Antibody Fv variants against a DUF1540 domain-containing protein

The target was a DUF1540 domain-containing protein from Aminipila: MPALQCTVVPCSYNEKGCCCRPSIQVKGQTAHVSTDTACQSFAEKTQNQMISGVQYHSPNQSLSVDCDAHRCVYNKDQKCSAESVAINYGYSGTECSSFKQS

The starting Fv, with heavy (HC) and light (LC) chains each numbered sequentially, was: VH: QVQLVQSGAEVKKPGASVKVSCKAFGYTFTHGRIHWVRQAPGQGLEWVGWIRPALDITRYAQKFQGRVTMTRDTSISTAYMELSRLRSDDTAVYYCARPSPETGIGLNSWGQGTMVTVSS VL: DIQMTQSPSSVSASVGDRVTIACQASQYIYDYFNWYQQRPGKAPQLLIYKASSLYSGVPSRFSGSGSGTDFTLTINSLQPEDFATYYCQQTISMRFTFGGGTKLEIK

Folding the sequences together gives this model.
């Protein structure tokens, strides 16, 4: 399971750079670069704060990353095999900054 | 330099639809969101929605949900906003806008605006 | 949706004055907050992003402060070109919202 570092402070599951979810989904089926990817598990703090707070309480330093970005060197059978994954929030929205095309 | 060029003004009757285009120049169109913002005459700015062109993902303001559709054609670097079942209070200038890597989310490039007039 | 409340709705001031414009979010938004200027007949222009970062080319007489729910735009030593409408915006939500605007007029 990759170590996760997440700078997406607006996400309901973000706690001090970690994710409270047991797994995340990365969307990037047509991606050629990291800015073409997204964290599909992102939830805005204003939308789901009560439900996410009840269901997922403990931040994880590592977690399962499901990913459909088949051009990424770390993608093995729609699972991320990287040692670490960085999820950032920028001008494209959320993105997997660890995406690397082979 | 980044440039967003919008289609021309439109006059529509209530109940019709309008489709505004926004053609992008000077950057990779699929790298970033395109936002749509409108402004009724004498009124403030109102966010309508955004599209992520690479992923064809959209998000709309709640009041437009069900009436607005944002699309794009990546082969010509163009975003579209279609607003249906028009009413007179949809009369506004419609802007497209985008952020840059410097600003992250701040909208630093704006189209010239497209006036849409809805009158009987 | 997150509501952004600007005050005042209008202000009259003279060239050389210092002006302060406030904006309040209905929820905690950290520093996911921008300021825009719109001159009459023009598209809006970004002034400040991330609550306090001055956008390239914006004069240093503009400054932004605040975090959380309360934000302030300050214009020191007003110039003739600063008479415009100013809008705040939250960007923490995927559904962005603007404040109602503050019109700055010549006294």
């Amino acid at each position: 399971m990759p170590a996760l570092q997440c700078t997406v402070v607006p996400c309901s599951y973000n706690e001090k750079g970690c994710c409270c979810r047991p797994s995340i989904q990365v969307k990037g089926q047509t991606a050629h670069v990291s800015t073409d990817t997204a964290c599909q598990s992102f939830a805005e703090k204003t939308q789901n704060q009560m439900i996410s707070g009840v269901q997922y309480h403990s931040p994880n330093q590592s977690l399962s990353v499901d990913c459909d970005a088949h051009r990424c060197v770390y993608n093995k059978d729609q699972k991320c095999s990287a040692e670490s994954v960085a999820i950032n929030y920028g001008y494209s929205g959320t993105e997997c900054s660890s995406f690397k095309q082979s | 330099q980044v440039q967003l060029v919008q289609s021309g003004a439109e006059v529509k009757k209530p109940g019709a639809s309008v489709k505004v285009s926004c053609k992008a120049f000077g950057y990779t169109f699929t790298h970033g969101r395109i936002h749509w913002v409108r402004q009724a005459p004498g009124q403030g700015l109102e966010w309508v929605g955004w599209i992520r062109p690479a992923l064809d993902i959209t998000r709309y303001a709640q009041k437009f949900q069900g009436r607005v559709t944002m699309t794009r054609d990546t082969s010509i670097s163009t975003a579209y906003m279609e607003l249906s079942r028009l009413r007179s209070d949809d009369t506004a200038v419609y802007y497209c806008a985008r952020p840059s890597p410097e600003t992250g989310i701040g909208l630093n490039s704006w189209g010239q605006g497209t006036m849409v007039t809805v009158s009987s | 949706d997150i509501q952004m409340t600007q005050s005042p709705s209008s202000v009259s001031a003279s060239v050389g004055d210092r002006v302060t414009i406030a904006c309040q979010a209905s929820q905690y938004i950290y520093d996911y907050f921008n300021w825009y200027q719109q001159r009459p007949g023009k598209a809006p222009q970004l002034l400040i992003y991330k609550a306090s970062s001055l956008y390239s080319g914006v004069p240093s007489r503009f400054s932004g402060s605040g975090s959380g729910t309360d934000f302030t735009l300050t214009i020191n030593s007003l110039q003739p070109e600063d008479f415009a409408t100013y809008y705040c915006q939250q960007t923490i939500s995927m559904r962005f919202t603007f404040g109602g605007g503050t019109k700055l007029e010549i006294k």

All structures and binding outcomes here were computed, and none was measured.

HC I57A, in CDR-H2, was predicted to make the Fv bind worse than the starting design, which served as the initial reference. HC Ile57 had no stable contact with the target, and the variant could not be placed reliably, so the contacts did not explain the loss.

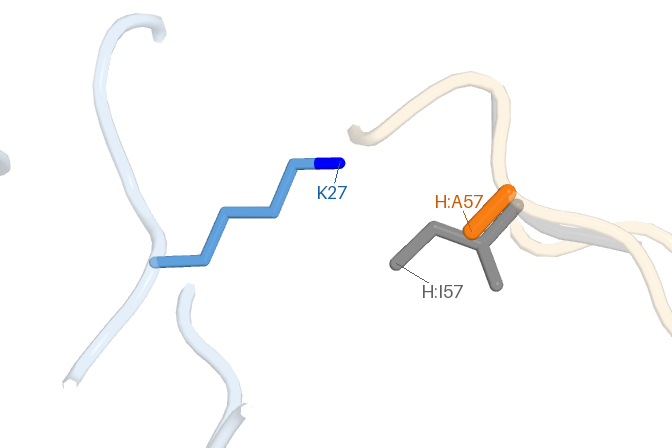
HC I57A near target Lys27, with the old side chain in gray, the new one in orange and the target in blue. The close-ups each come from a single predicted structure, whose polar contacts are dashed; some don't hold up in repeat predictions, and the text doesn't count them.

With HC H31R, R52N and P101E, the modelled interaction was weaker than that of the reference. HC His31 had packed against target Val33 and Tyr91, and HC Pro101 against the same tyrosine. HC Arg52 had hydrogen-bonded to the target backbone at Thr35, Thr37, Ser92 and Thr94. Asparagine may have been too short to span that site, but the variant's pose was uncertain and no mutation was isolated.

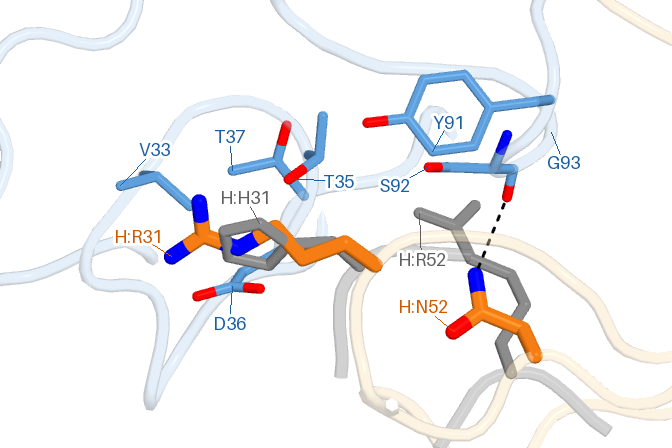
HC R52N and H31R with target residues including Val33, Thr35, Thr37, Tyr91 and Ser92.

Predicted affinity after HC P99F and LC Y30W stood below that of the reference. HC Pro99 had rested on target Tyr91, while LC Tyr30 had packed against target Val9 and hydrogen-bonded to Lys45. The larger rings may have fitted poorly, though there was no dependable pose to confirm it.

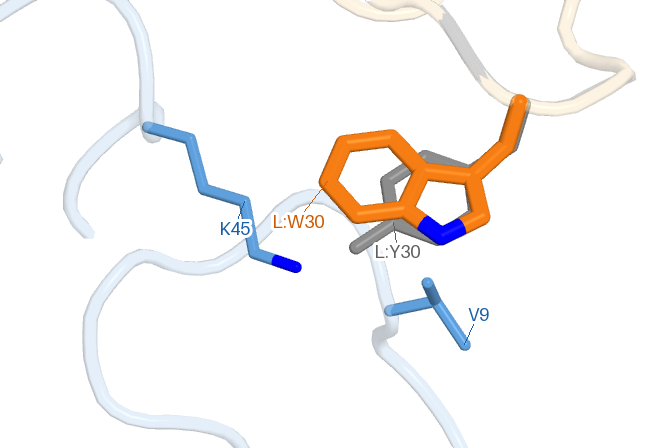
LC Y30W, overlaid on the reference pose, with target Val9 and Lys45.

Carrying HC G32R and R52Y, the Fv was expected to be a weaker binder than the reference. HC Gly32 had only grazed target Tyr91 and Ser92. No clear binding mode emerged, but arginine may have crowded that spot, and tyrosine was unlikely to reproduce the hydrogen bonds of HC Arg52.

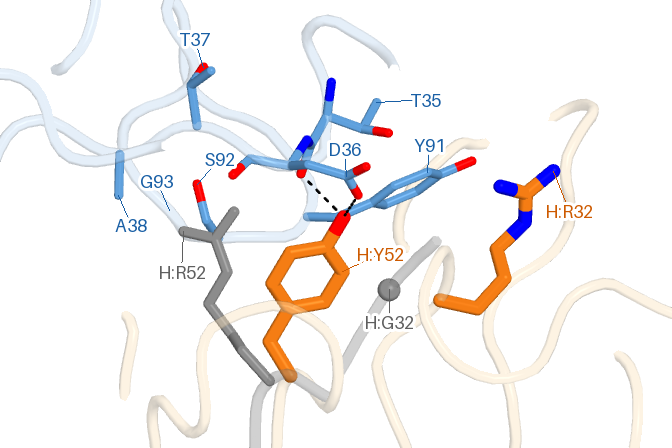
HC R52Y and G32R with target Thr35 to Ala38 and Tyr91 to Gly93.

HC R59Y with P101G left the Fv a weaker predicted binder, with no settled pose. HC Arg59 had lightly touched target Glu44, and HC Pro101 had lain against target Tyr91. Losing a charge near the glutamate or loosening CDR-H3 could each have contributed.

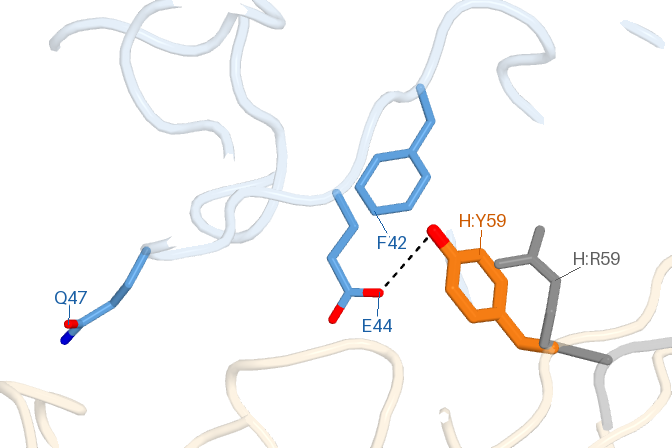
HC R59Y with target Phe42, Glu44 and Gln47.

LC M94K, in CDR-L3, made computed binding worse. LC Met94 had packed against target Phe42 and Glu44, with its backbone hydrogen-bonded to the latter. The variant's placement was unreliable, but the result suggested that this spot preferred a nonpolar side chain despite the nearby acid.

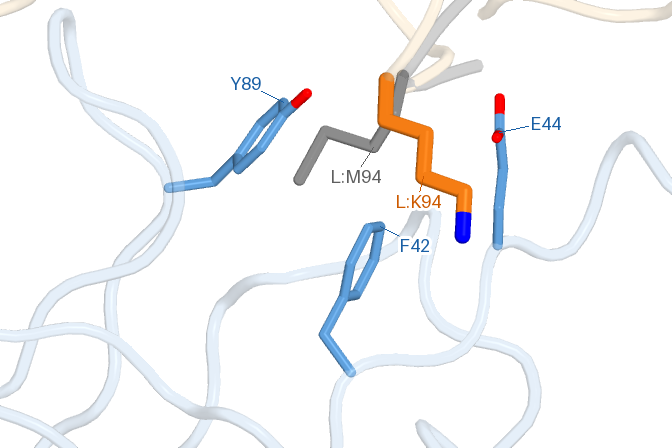
LC M94K with target Phe42, Glu44 and Tyr89.

With HC R33L, in CDR-H1, the modelled interaction was stronger, and this variant became the reference. Like the arginine, HC Leu33 packed against target Ser92, but it added a backbone-to-backbone hydrogen bond with target Tyr91. HC Arg52 and Leu55 gained contact with target Ala38, and the LC Thr91 backbone bonded to target Tyr89. The smaller, uncharged side chain probably let the surfaces settle closer.

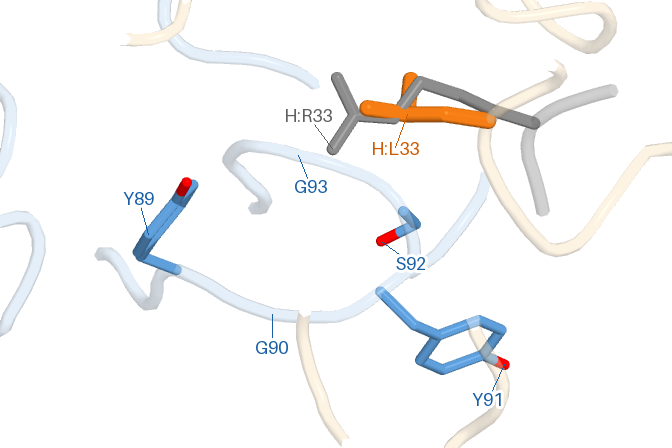
HC R33L with target Tyr89 to Gly93.

Predicted affinity after HC I105H and LC F96R stood far above that of the reference, and both mutations were carried forward. HC Ile105 had packed against target Tyr89. Histidine kept that contact, extended it to target Gly90 and hydrogen-bonded to the Gly90 backbone. LC Phe96 had scarcely reached target Tyr89, whereas arginine hydrogen-bonded to it, as the LC Ile92 backbone now did. These polar contacts plausibly outweighed a lost backbone bond between HC Gly104 and target Tyr91, though neither mutation could be credited alone.

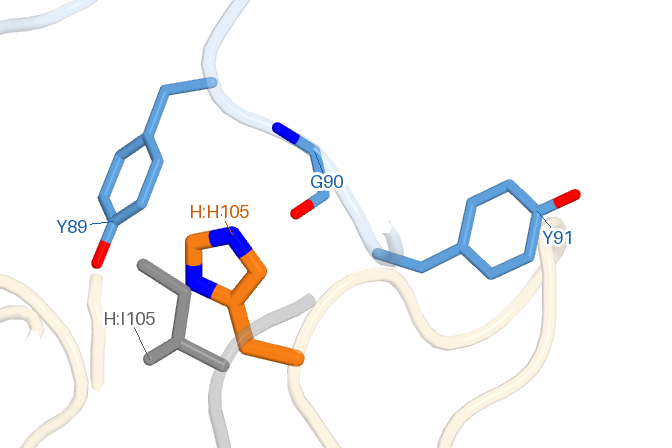
HC I105H with target Tyr89, Gly90 and Tyr91.

Carrying LC I92F and M94W, the Fv was expected to bind more weakly than the reference. LC Phe92 packed against target Pro10 and Lys45 but lost the isoleucine's backbone bond to Tyr89. LC Trp94 held on to target Glu44 but gave up the methionine's packing with Phe42 and Tyr89. The bonds from LC Thr91 and Arg96 to target Tyr89 also went, along with a salt bridge from HC Arg59 to target Glu44. The combined bulk may have displaced CDR-L3.

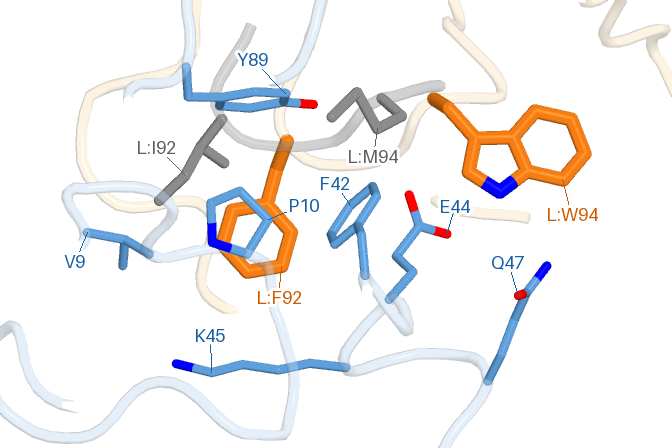
LC M94W and I92F with target residues including Pro10, Phe42, Glu44, Lys45 and Tyr89.

HC H31A and G32V with LC M94K left the Fv a far weaker predicted binder. HC Ala31 lost the histidine's packing against target Val33 and Tyr91, although HC Val32 now met that tyrosine. LC Lys94 kept target Phe42 and Glu44 but not Tyr89. The HC Arg59 salt bridge and the backbone bonds from LC Thr91 and Ile92 to target Tyr89 disappeared, and gains elsewhere apparently did not compensate.

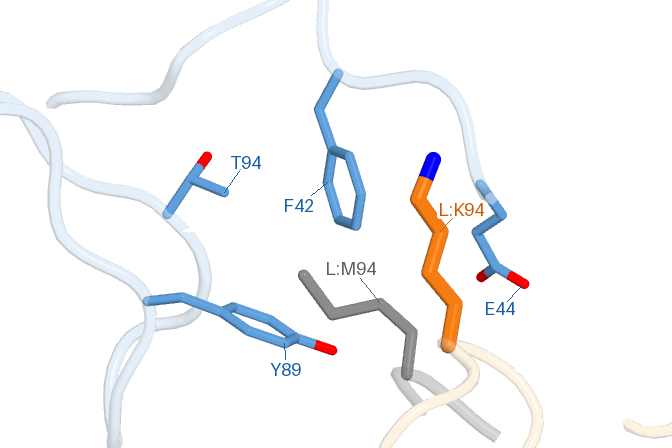
LC M94K with target Phe42, Glu44, Tyr89 and Thr94.

HC A54V, in CDR-H2, made about no difference to computed binding and was not kept. Alanine and valine both lay against target Asp36, so the extra methyl groups seemed to be tolerated without adding anything.

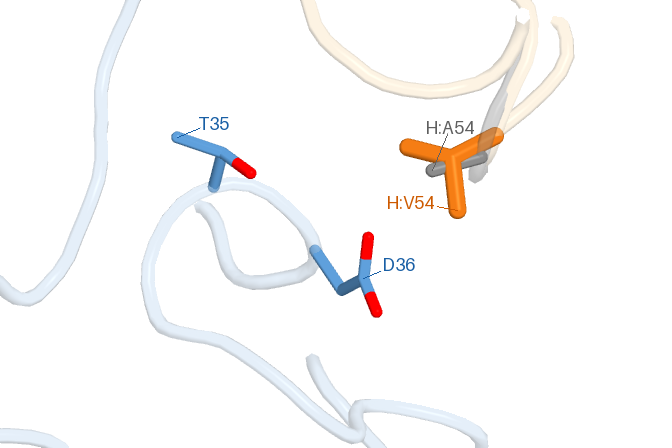
HC A54V with target Thr35 and Asp36.

With HC G32E and R52S, the modelled interaction was weaker than that of the reference. HC Glu32 packed against target Tyr91, which glycine had only brushed. HC Ser52, presumably too short, made none of the arginine's bonds to the target backbone. HC His105 also lost its bond to target Gly90, while HC Gly104 regained its bond to target Tyr91.

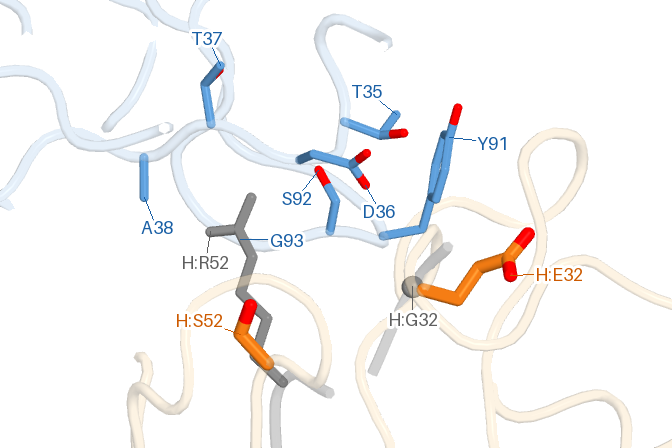
HC R52S and G32E with target Thr35 to Ala38 and Tyr91 to Gly93.

Predicted affinity after HC A54P, HC G104Y and LC Y32R stood far below that of the reference. HC Ala54 had packed against target Asp36, HC Gly104 had skimmed target Gly90 and Tyr91, and LC Tyr32 had leaned on target Tyr89. No trustworthy pose was found, so loop strain, crowding and lost aromatic packing all remained possible causes.

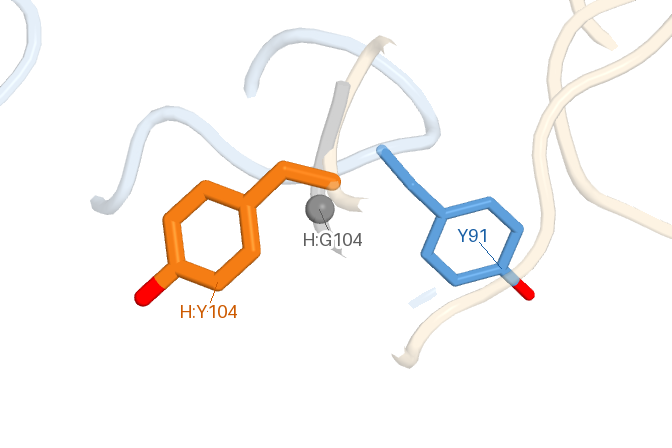
HC G104Y with target Tyr91.

Carrying HC R52K, HC P101E and LC I92F, the Fv was expected to be a stronger binder, and it became the reference. HC Lys52 kept the arginine's backbone partners, target Thr35, Thr37, Ser92 and Thr94, suggesting that a long, positive hydrogen-bond donor was what mattered there. HC Glu101 packed against target Tyr91 as proline had. LC Phe92 added packing with target Val9 and Pro10, this time keeping the backbone bond to Tyr89. HC Leu33 and Leu55 gained contact with target Gly93 and Asp36, respectively, and HC Gly104 bonded to target Tyr91 again. The gain could not be assigned to any one mutation.

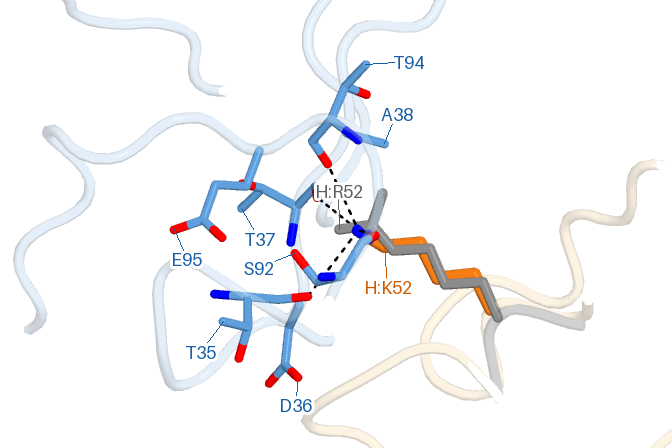
HC R52K with target Thr35 to Ala38, Ser92, Thr94 and Glu95.

HC H105I with LC M94F left the Fv a weaker predicted binder. HC His105 had packed against target Tyr89 and Gly90 and bonded to their backbone, whereas isoleucine made no lasting contact. LC Phe94 still met target Phe42 and Tyr89 and kept its backbone bond to Glu44, but its packing shifted from Glu44 to target Thr94. LC Phe92 lost its bond to target Tyr89. Removing the histidine was a plausible cause, though it was not tested alone.

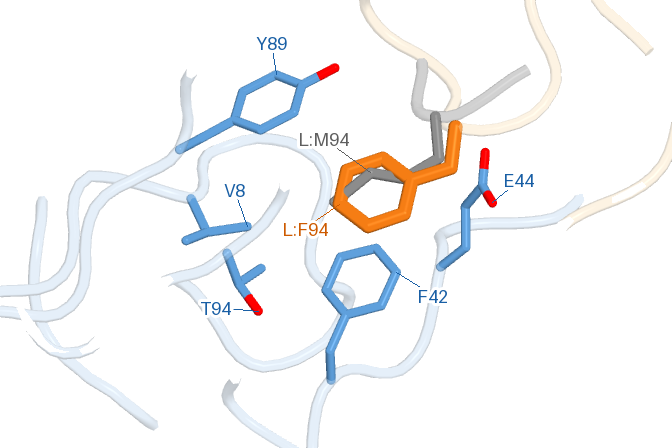
LC M94F with target Val8, Phe42, Glu44, Tyr89 and Thr94.

The best design overall carried HC R33L, R52K, P101E and I105H with LC I92F and F96R. It had a confidently modelled interface and was predicted to bind far better than the start.

Its sequence was: VH: QVQLVQSGAEVKKPGASVKVSCKAFGYTFTHGLIHWVRQAPGQGLEWVGWIKPALDITRYAQKFQGRVTMTRDTSISTAYMELSRLRSDDTAVYYCARPSEETGHGLNSWGQGTMVTVSS VL: DIQMTQSPSSVSASVGDRVTIACQASQYIYDYFNWYQQRPGKAPQLLIYKASSLYSGVPSRFSGSGSGTDFTLTINSLQPEDFATYYCQQTFSMRRTFGGGTKLEIK

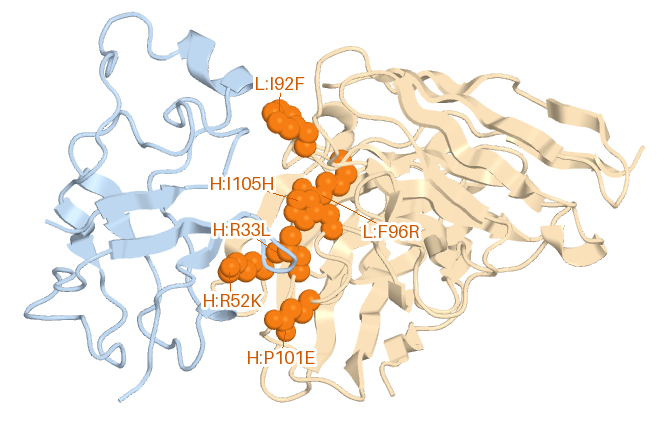
The whole final complex, with the target in pale blue, the Fv in pale orange and side chains that differ from the start as orange spheres.

The predictions favored a binder that gripped the target from Tyr89 to Thr94, often through its backbone. On the HC, that meant an uncharged leucine at 33, a long cationic lysine or arginine at 52, and a hydrogen-bonding histidine at 105, with His31, Pro99 and residue 101 packed around target Tyr91. On the LC, they favored Tyr32 and the donor Arg96 at target Tyr89, an aromatic ring at 92 against target Val9 and Pro10, and flexible, nonpolar Met94 beside target Phe42 and Glu44. HC 54 accepted alanine or valine.

The predictions disfavored lysine at LC 94 and alanine at HC 57, each tested alone. Short or aromatic residues at HC 52, aromatic residues at LC 94, and replacements of HC Gly32 or Gly104 also fared poorly. Like most of the preferences above, those rested on combined mutations and were less certain.